The target, a cyanobacterial nucleotidyltransferase domain-containing protein: MKSLQSLSQLPISNTLEACKTVLVSHYGQRLKGLILFGSAARQEMTDASDIDLLAVLPSKLDHVQELSTLVDLIYPLELEATHWISIKPAAQDEFEAGSTQLYRNIQKEGIHLL

The starting design, a 78-residue minibinder: MKSLEEALFELVEKLLEIVEKSKPKNSKSFSFLYHKMYNILEYFEDIYELLSDDGKTFKKFEKLLIKPVDKFIEKEKQ

Predicted starting complex, target first:
Amino acid sequence: MKSLQSLSQLPISNTLEACKTVLVSHYGQRLKGLILFGSAARQEMTDASDIDLLAVLPSKLDHVQELSTLVDLIYPLELEATHWISIKPAAQDEFEAGSTQLYRNIQKEGIHLL
Amino acid sequence: MKSLEEALFELVEKLLEIVEKSKPKNSKSFSFLYHKMYNILEYFEDIYELLSDDGKTFKKFEKLLIKPVDKFIEKEKQ
């Protein structure tokens, strides 16, 4: 499993560290995982690419409330970053089960930041 | 307990407040709002199969979110 420290050579590493700090501060132990995925995780990032993040949270997820919380936490970092930040919550049980193709792809390619 | 419709409306209002408060001096606030709205759409498309309501959440999301975003974008282009 790759850690954030092993990613220090990425041009987006400062943005990822800042996101991790904010999310850990807010969620504490409820943050069961934080995973970089998409083109950044595949090392195929372009100037137009998003930074794609999955925040794994305890099951019984309030989808809209957690989206709202994630936007509040991340938007100040996103406005200063060089790439848009697309952050999604995931219920831990559904992510671990690989319930969607997206979650299965993230399990194969994702880089764990937590 | 809030309905899904009320929760989605509040999320849209939050995004509009962020745009107004953040006021980047160029098109970034417009791009931010557009990008966030489509991130939300993508999220519900990604989890569509996990929702037990036969797509009703996704259809409500499209109606409540896409229309206001489209109107906002048209207004900003003028």

The site combines a target helix running through V64, L67, S68, V71, D72 and Y75 with the strand from I85 to P89 and nearby residues such as D50, W84 and L102. The binder's first helix lies along the target helix, while its second also reaches the strand. Every structure here, and the effect of every change, is computed rather than measured.

## Candidate 1

The A7F, S22I, I47L variant is predicted to engage the target about as strongly as the starting design, which remains the running best. In helix 2, L47 touches target H63 just as isoleucine did. The binder shifts, and helix 1 loses its contacts with target V64, but binder K36 gains a salt bridge to target D72. Gains and losses may cancel.

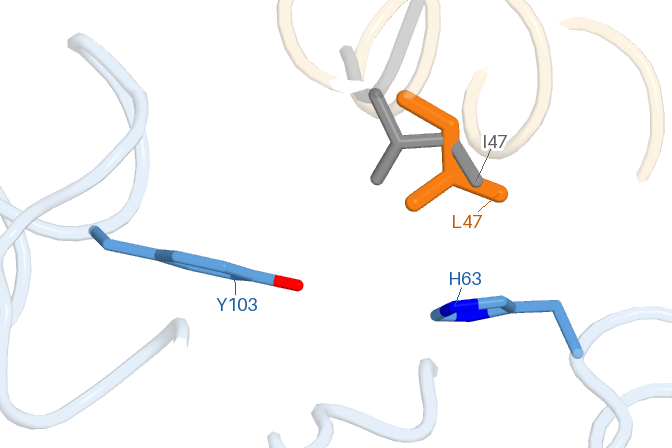
I47L near target H63 and Y103, with the old side chain gray, the new one orange and target residues blue. Dashes in these pictures mark polar contacts in a single prediction; the text follows the consensus of the predictions, so the two can differ.

## Candidate 2

Once S31D and N39Y are introduced in helix 2, predicted binding tightens, and this becomes the running best. Position 31 rests against target W84 either way. N39 reached only target S86, whereas Y39 also meets L67 and I87 and hydrogen-bonds to the I87 backbone. A ring spanning helix and strand is the likelier source of the gain, though neither change is tested alone.

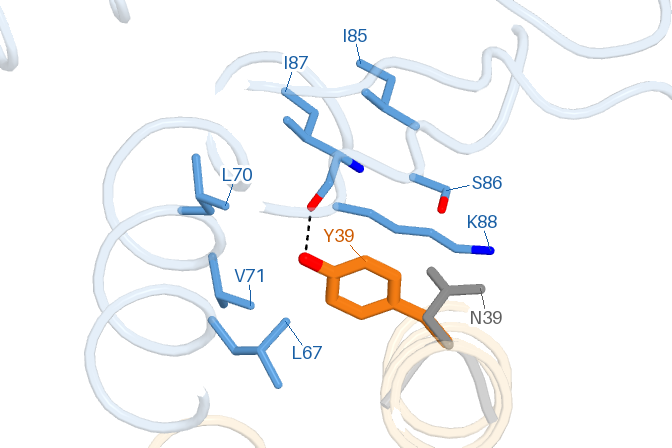
N39Y among target L67, S86 and I87.

## Candidate 3

If K14E, F32R and E42P are introduced, the predicted verdict is severe impairment. No reliable pose emerges, so we reason from the old contacts. Binder K14 paired with target D72, which glutamate would repel. F32 lay against target Y75, L79 and W84, a poor setting for a charge. Proline removes the salt bridge to target K88 and may distort helix 2.

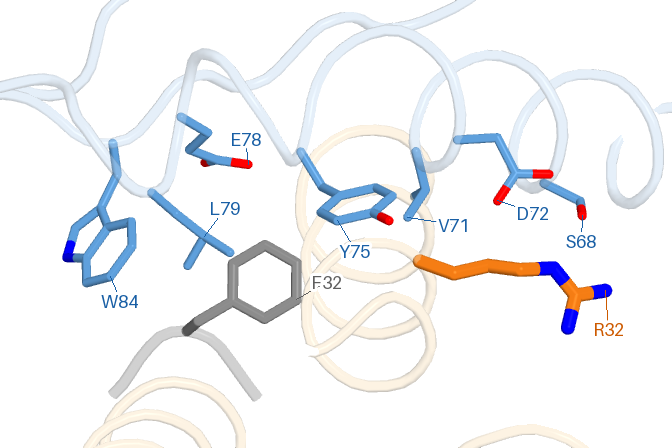
F32R laid onto the earlier pose, near target Y75, E78, L79 and W84.

## Candidate 4

The K28E, F32W, E42D, D46A variant is predicted to engage the target less strongly than the running best. E28 cannot donate lysine's hydrogen bond to the backbone of target A81. W32 bonds to target E78 but leaves Y75 and L79. D42 keeps its salt bridge to target K88, while A46 loses one. Any of these losses could contribute.

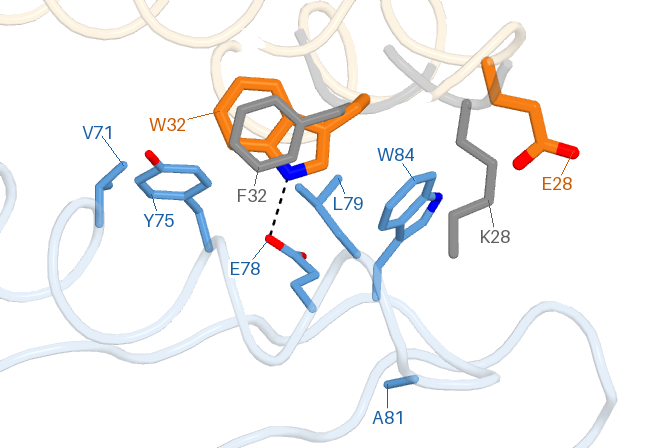
F32W and K28E near target Y75, E78, A81 and W84.

## Candidate 5

Once L11W and I47L are introduced, the binder is expected to bind far more weakly. L47 retains target H63. W11 keeps leucine's partners, target V64, L67 and S68, and adds V71, but its helix 1 neighbors L8 and K14 lose packing. The bulky ring may prop the helices apart.

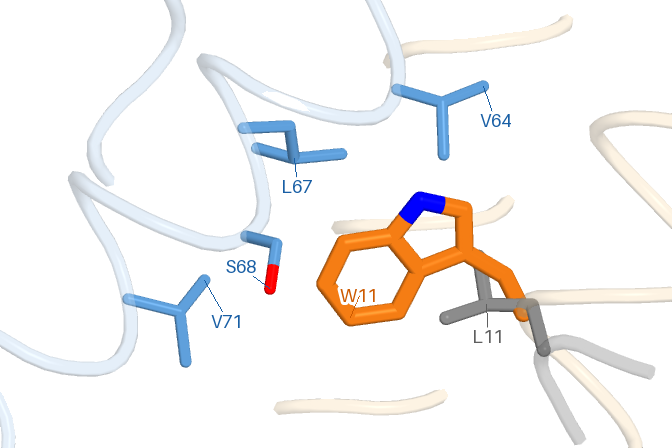
L11W near target V64, L67, S68 and V71, with the old binder laid onto the new pose.

## Candidate 6

With I18M, Y39N and Y43A, the prediction is impairment. M18 extends from target Y75 to V71 and D72, but N39 falls back to S86 alone. Binder Y43 had hydrogen-bonded to target H63 and the P89 backbone while contacting L67 and K88; alanine keeps only K88. Losing both rings probably outweighs the methionine's reach.

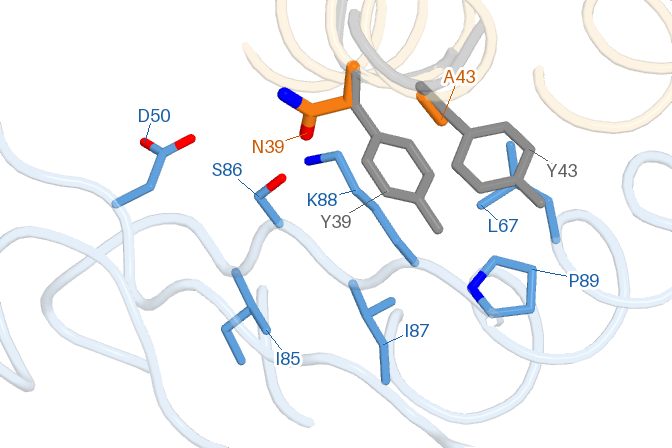
Y39N and Y43A near target L67, S86, I87, K88 and P89.

## Candidate 7

The K14Y, S22F, K28M, H35K variant is modelled as binding less strongly than the running best. K35 forms a salt bridge with target D50, where histidine had a hydrogen bond. However, Y14, F22 and M28 find no lasting partners, so the links to target D72 and A81 disappear. The binder also slips, pulling helix 1 off target V64.

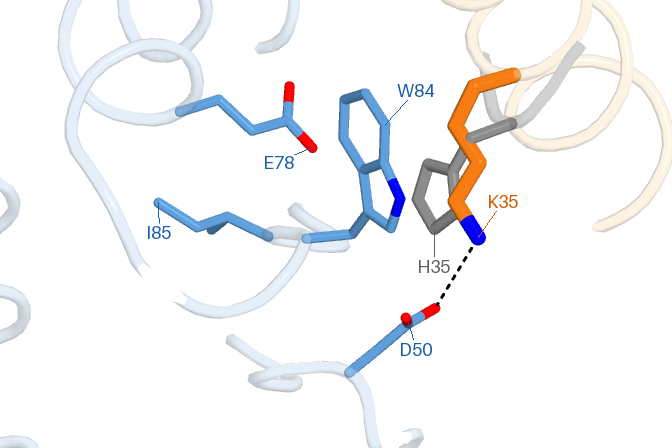
H35K near target D50 and W84.

## Candidate 8

Once A7N, L8V, H35F and L50V are introduced, predicted binding becomes much weaker, and the binder cannot be placed with confidence. N7 brings a polar group toward target V64, and the valines shorten side chains that reached target V64 and T100. Phenylalanine cannot replace histidine's hydrogen bond to target D50. Their separate effects are unknown.

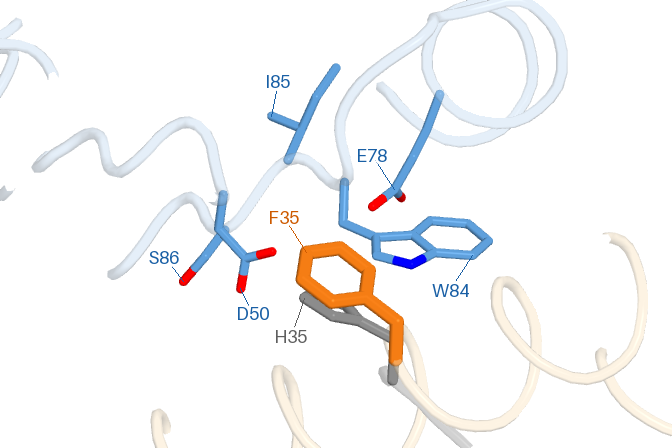
H35F laid onto the earlier pose, near target D50 and W84.

## Candidate 9

If L8D, L11H, K14Q and F44Y are introduced, the computed result is a large impairment. All four positions lose steady contact. Binder L8, L11 and F44 had surrounded target V64, and polar replacements probably suit that hydrophobic spot poorly. Q14 also lacks the charge that paired with target D72.

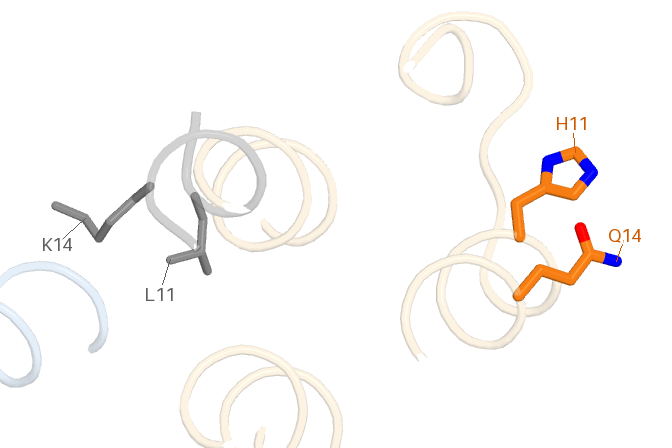
L11H and K14Q, with the old binder laid onto the new pose and no target residue close enough to draw.

## Candidate 10

The L8H, K14R, F32Y, L51Y variant is predicted to engage the target far less strongly than the running best, with no dependable pose. R14 keeps its charge, Y32 keeps its ring, and loop residue L51 only grazed target H63. Polar histidine beside target V64 is a plausible cause, but remains an inference.

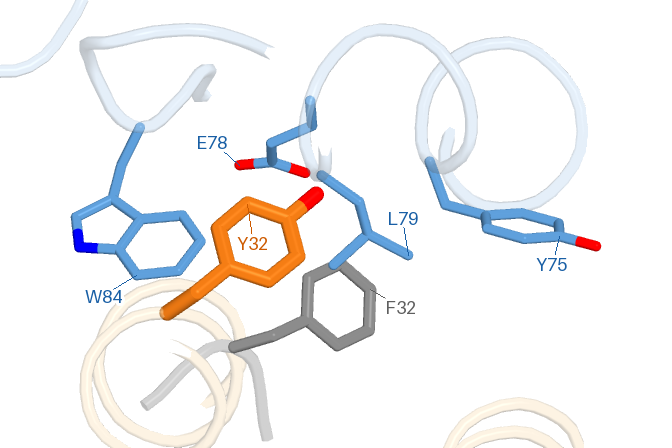
F32Y laid onto the earlier pose, near target Y75, E78, L79 and W84.

## Candidate 11

Once H35K and D46W are introduced, the binder is expected to be much weaker. K35 leaves target D50 for E78. W46 spreads across target L54, K88, L102 and Y103 but gives up aspartate's salt bridge to K88. The binder moves and helix 1 releases target V64, suggesting that the new packing comes at the expense of the overall fit.

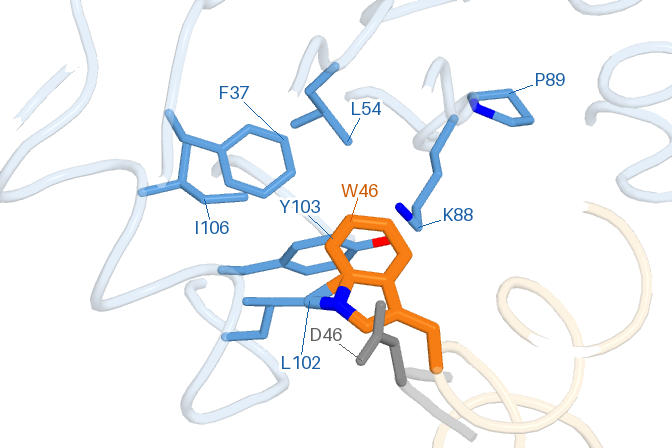
D46W near target L54, K88, L102 and Y103.

## Candidate 12

For L8Q and L50E, the predicted verdict is severe impairment, and the pose is uncertain. Glutamine replaces a hydrophobic contact with target V64. At the end of helix 2, binder L50 rested on target E94 and T100, so glutamate there would bring like charges together. Either could explain the loss.

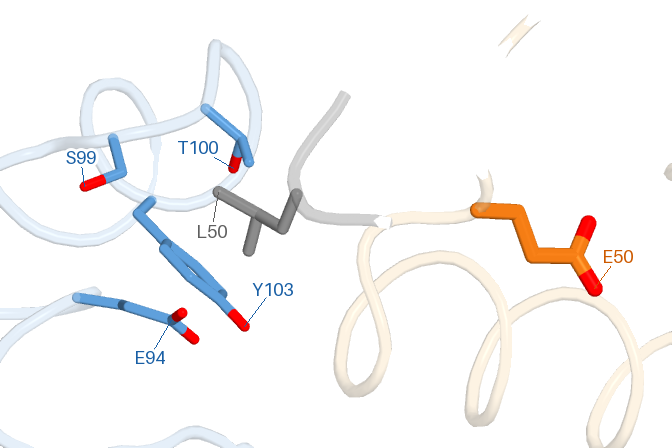
L50E laid onto the earlier pose, near target E94 and T100.

## Candidate 13

The K14H, D31L, Y43W, D46N variant is computed to bind far less strongly than the running best. L31 stays on target W84. H14 and N46 make hydrogen bonds but surrender salt bridges to target D72 and K88. W43 loses tyrosine's hydrogen bonds, and binder F44 comes away from target H63 and L67, perhaps crowded by the larger ring.

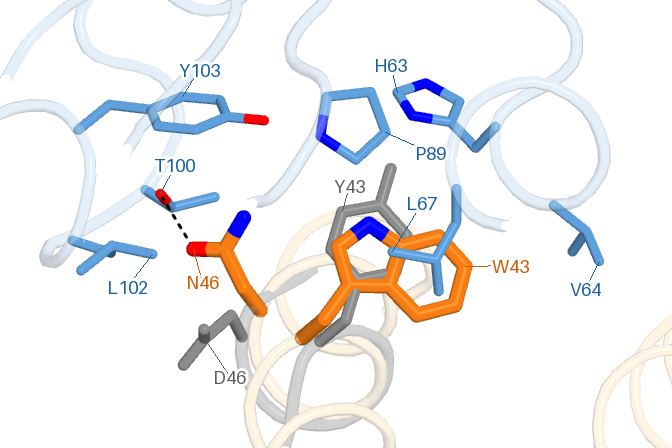
Y43W and D46N near target H63, L67, T100 and L102.

## Candidate 14

Once L15Y, D31P, Y43A and L50K are introduced, modelled binding weakens sharply, leaving no trustworthy pose. Y15 adds bulk where leucine met target V71, proline may disturb helix 2, alanine removes the ring between target H63 and P89, and lysine replaces the leucine against target T100. No single cause can be picked out.

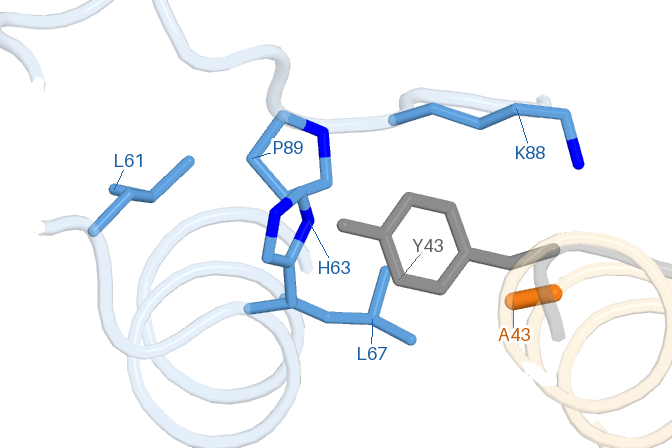
Y43A near target H63, L67, K88 and P89.

## Candidate 15

If I18M, P24M, K28R and T57D are introduced, the prediction is improvement, making this the running best. M18 adds target V71 to its Y75 contact. In the loop, M24 reaches target Y75 and L79, where proline had no steady partner. R28 hydrogen-bonds to the target backbone at both E78 and A81, where lysine reached only A81. D57 stays off the interface. Broader coverage of this end of the target helix probably helps, despite some lost packing at binder L11 and K14.

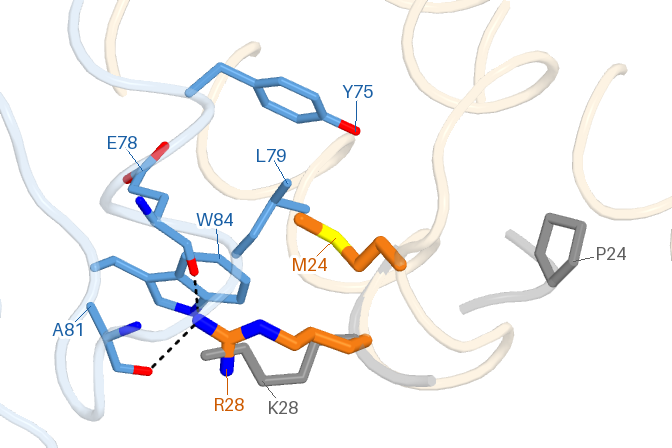
K28R and P24M near target Y75, E78, L79, A81 and W84.

## Candidate 16

The E17K, Y43A variant is predicted to engage the target far less strongly than the running best. Position 17 has no steady target contact before or after. A43 still touches target L67 and K88 but loses H63 and P89, and binder F44 also leaves H63. This points toward the missing tyrosine, although an indirect effect of K17 is possible.

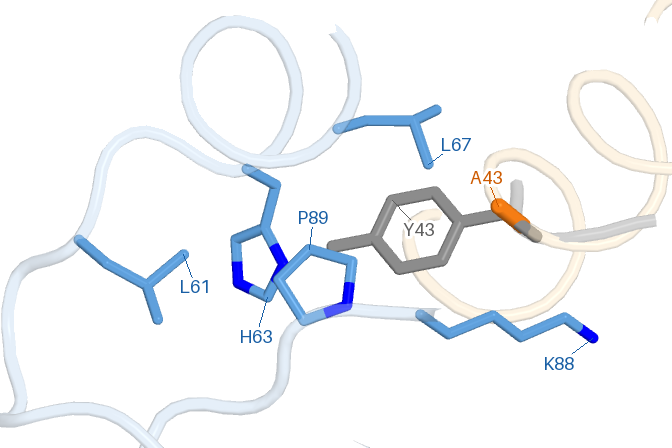
Y43A beside target H63, L67, K88 and P89.

## Candidate 17

Once K21N, S27E and L64K are introduced, predicted binding tightens, and the changes are kept. None of these binder positions holds a target contact before or after. Binder Y43 regains its hydrogen bond to the backbone of target P89, while binder I40 leaves target L67. The contacts do not clearly explain the gain.

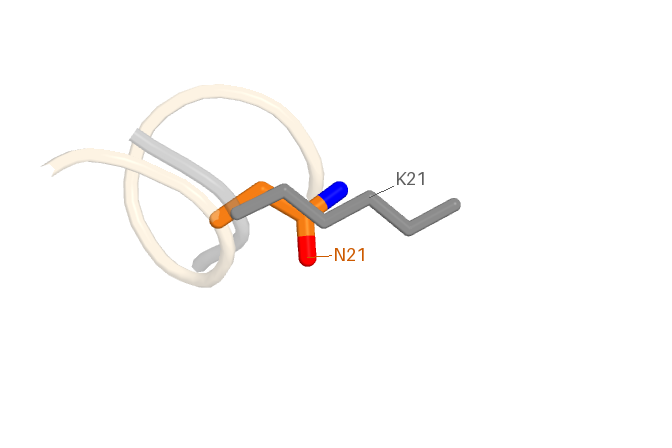
K21N, with no target residue close enough to draw.

## What the target wants

The best design overall combines candidates 2, 15 and 17, and is predicted, with a confidently modelled interface, to bind far better than the start: MKSLEEALFELVEKLLEMVENSKMKNERSFDFLYHKMYYILEYFEDIYELLSDDGKDFKKFEKKLIKPVDKFIEKEKQ

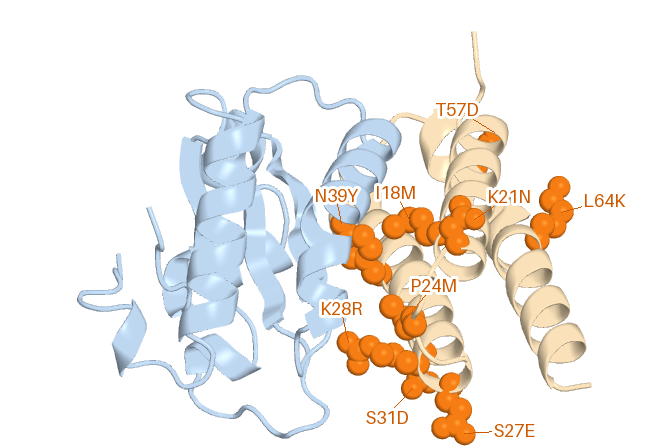
The final complex, with the target pale blue, the binder pale orange and side chains that differ from the start as orange spheres.

Changes came in groups, so preferences at single positions are inferences. The predictions favor hydrophobic binder residues along the target helix: L8 and L11 at V64, F44 at H63 and L67, and M18, M24 and F32 around Y75. They favor tyrosines at binder positions 39 and 43, whose rings span helix and strand while hydrogen-bonding to the target backbone.

Around this core, they favor complementary polar groups: binder K14 for target D72, R28 for the E78 and A81 backbone, H35 for D50, K36 for E78, and E42 and D46 for K88.

The predictions disfavor variants with polar residues at binder position 8, charges at 50, alanine at 43, prolines within helix 2, or tryptophan at 11, 32, 43 or 46. Added contacts appear most useful when the existing ones stay in place.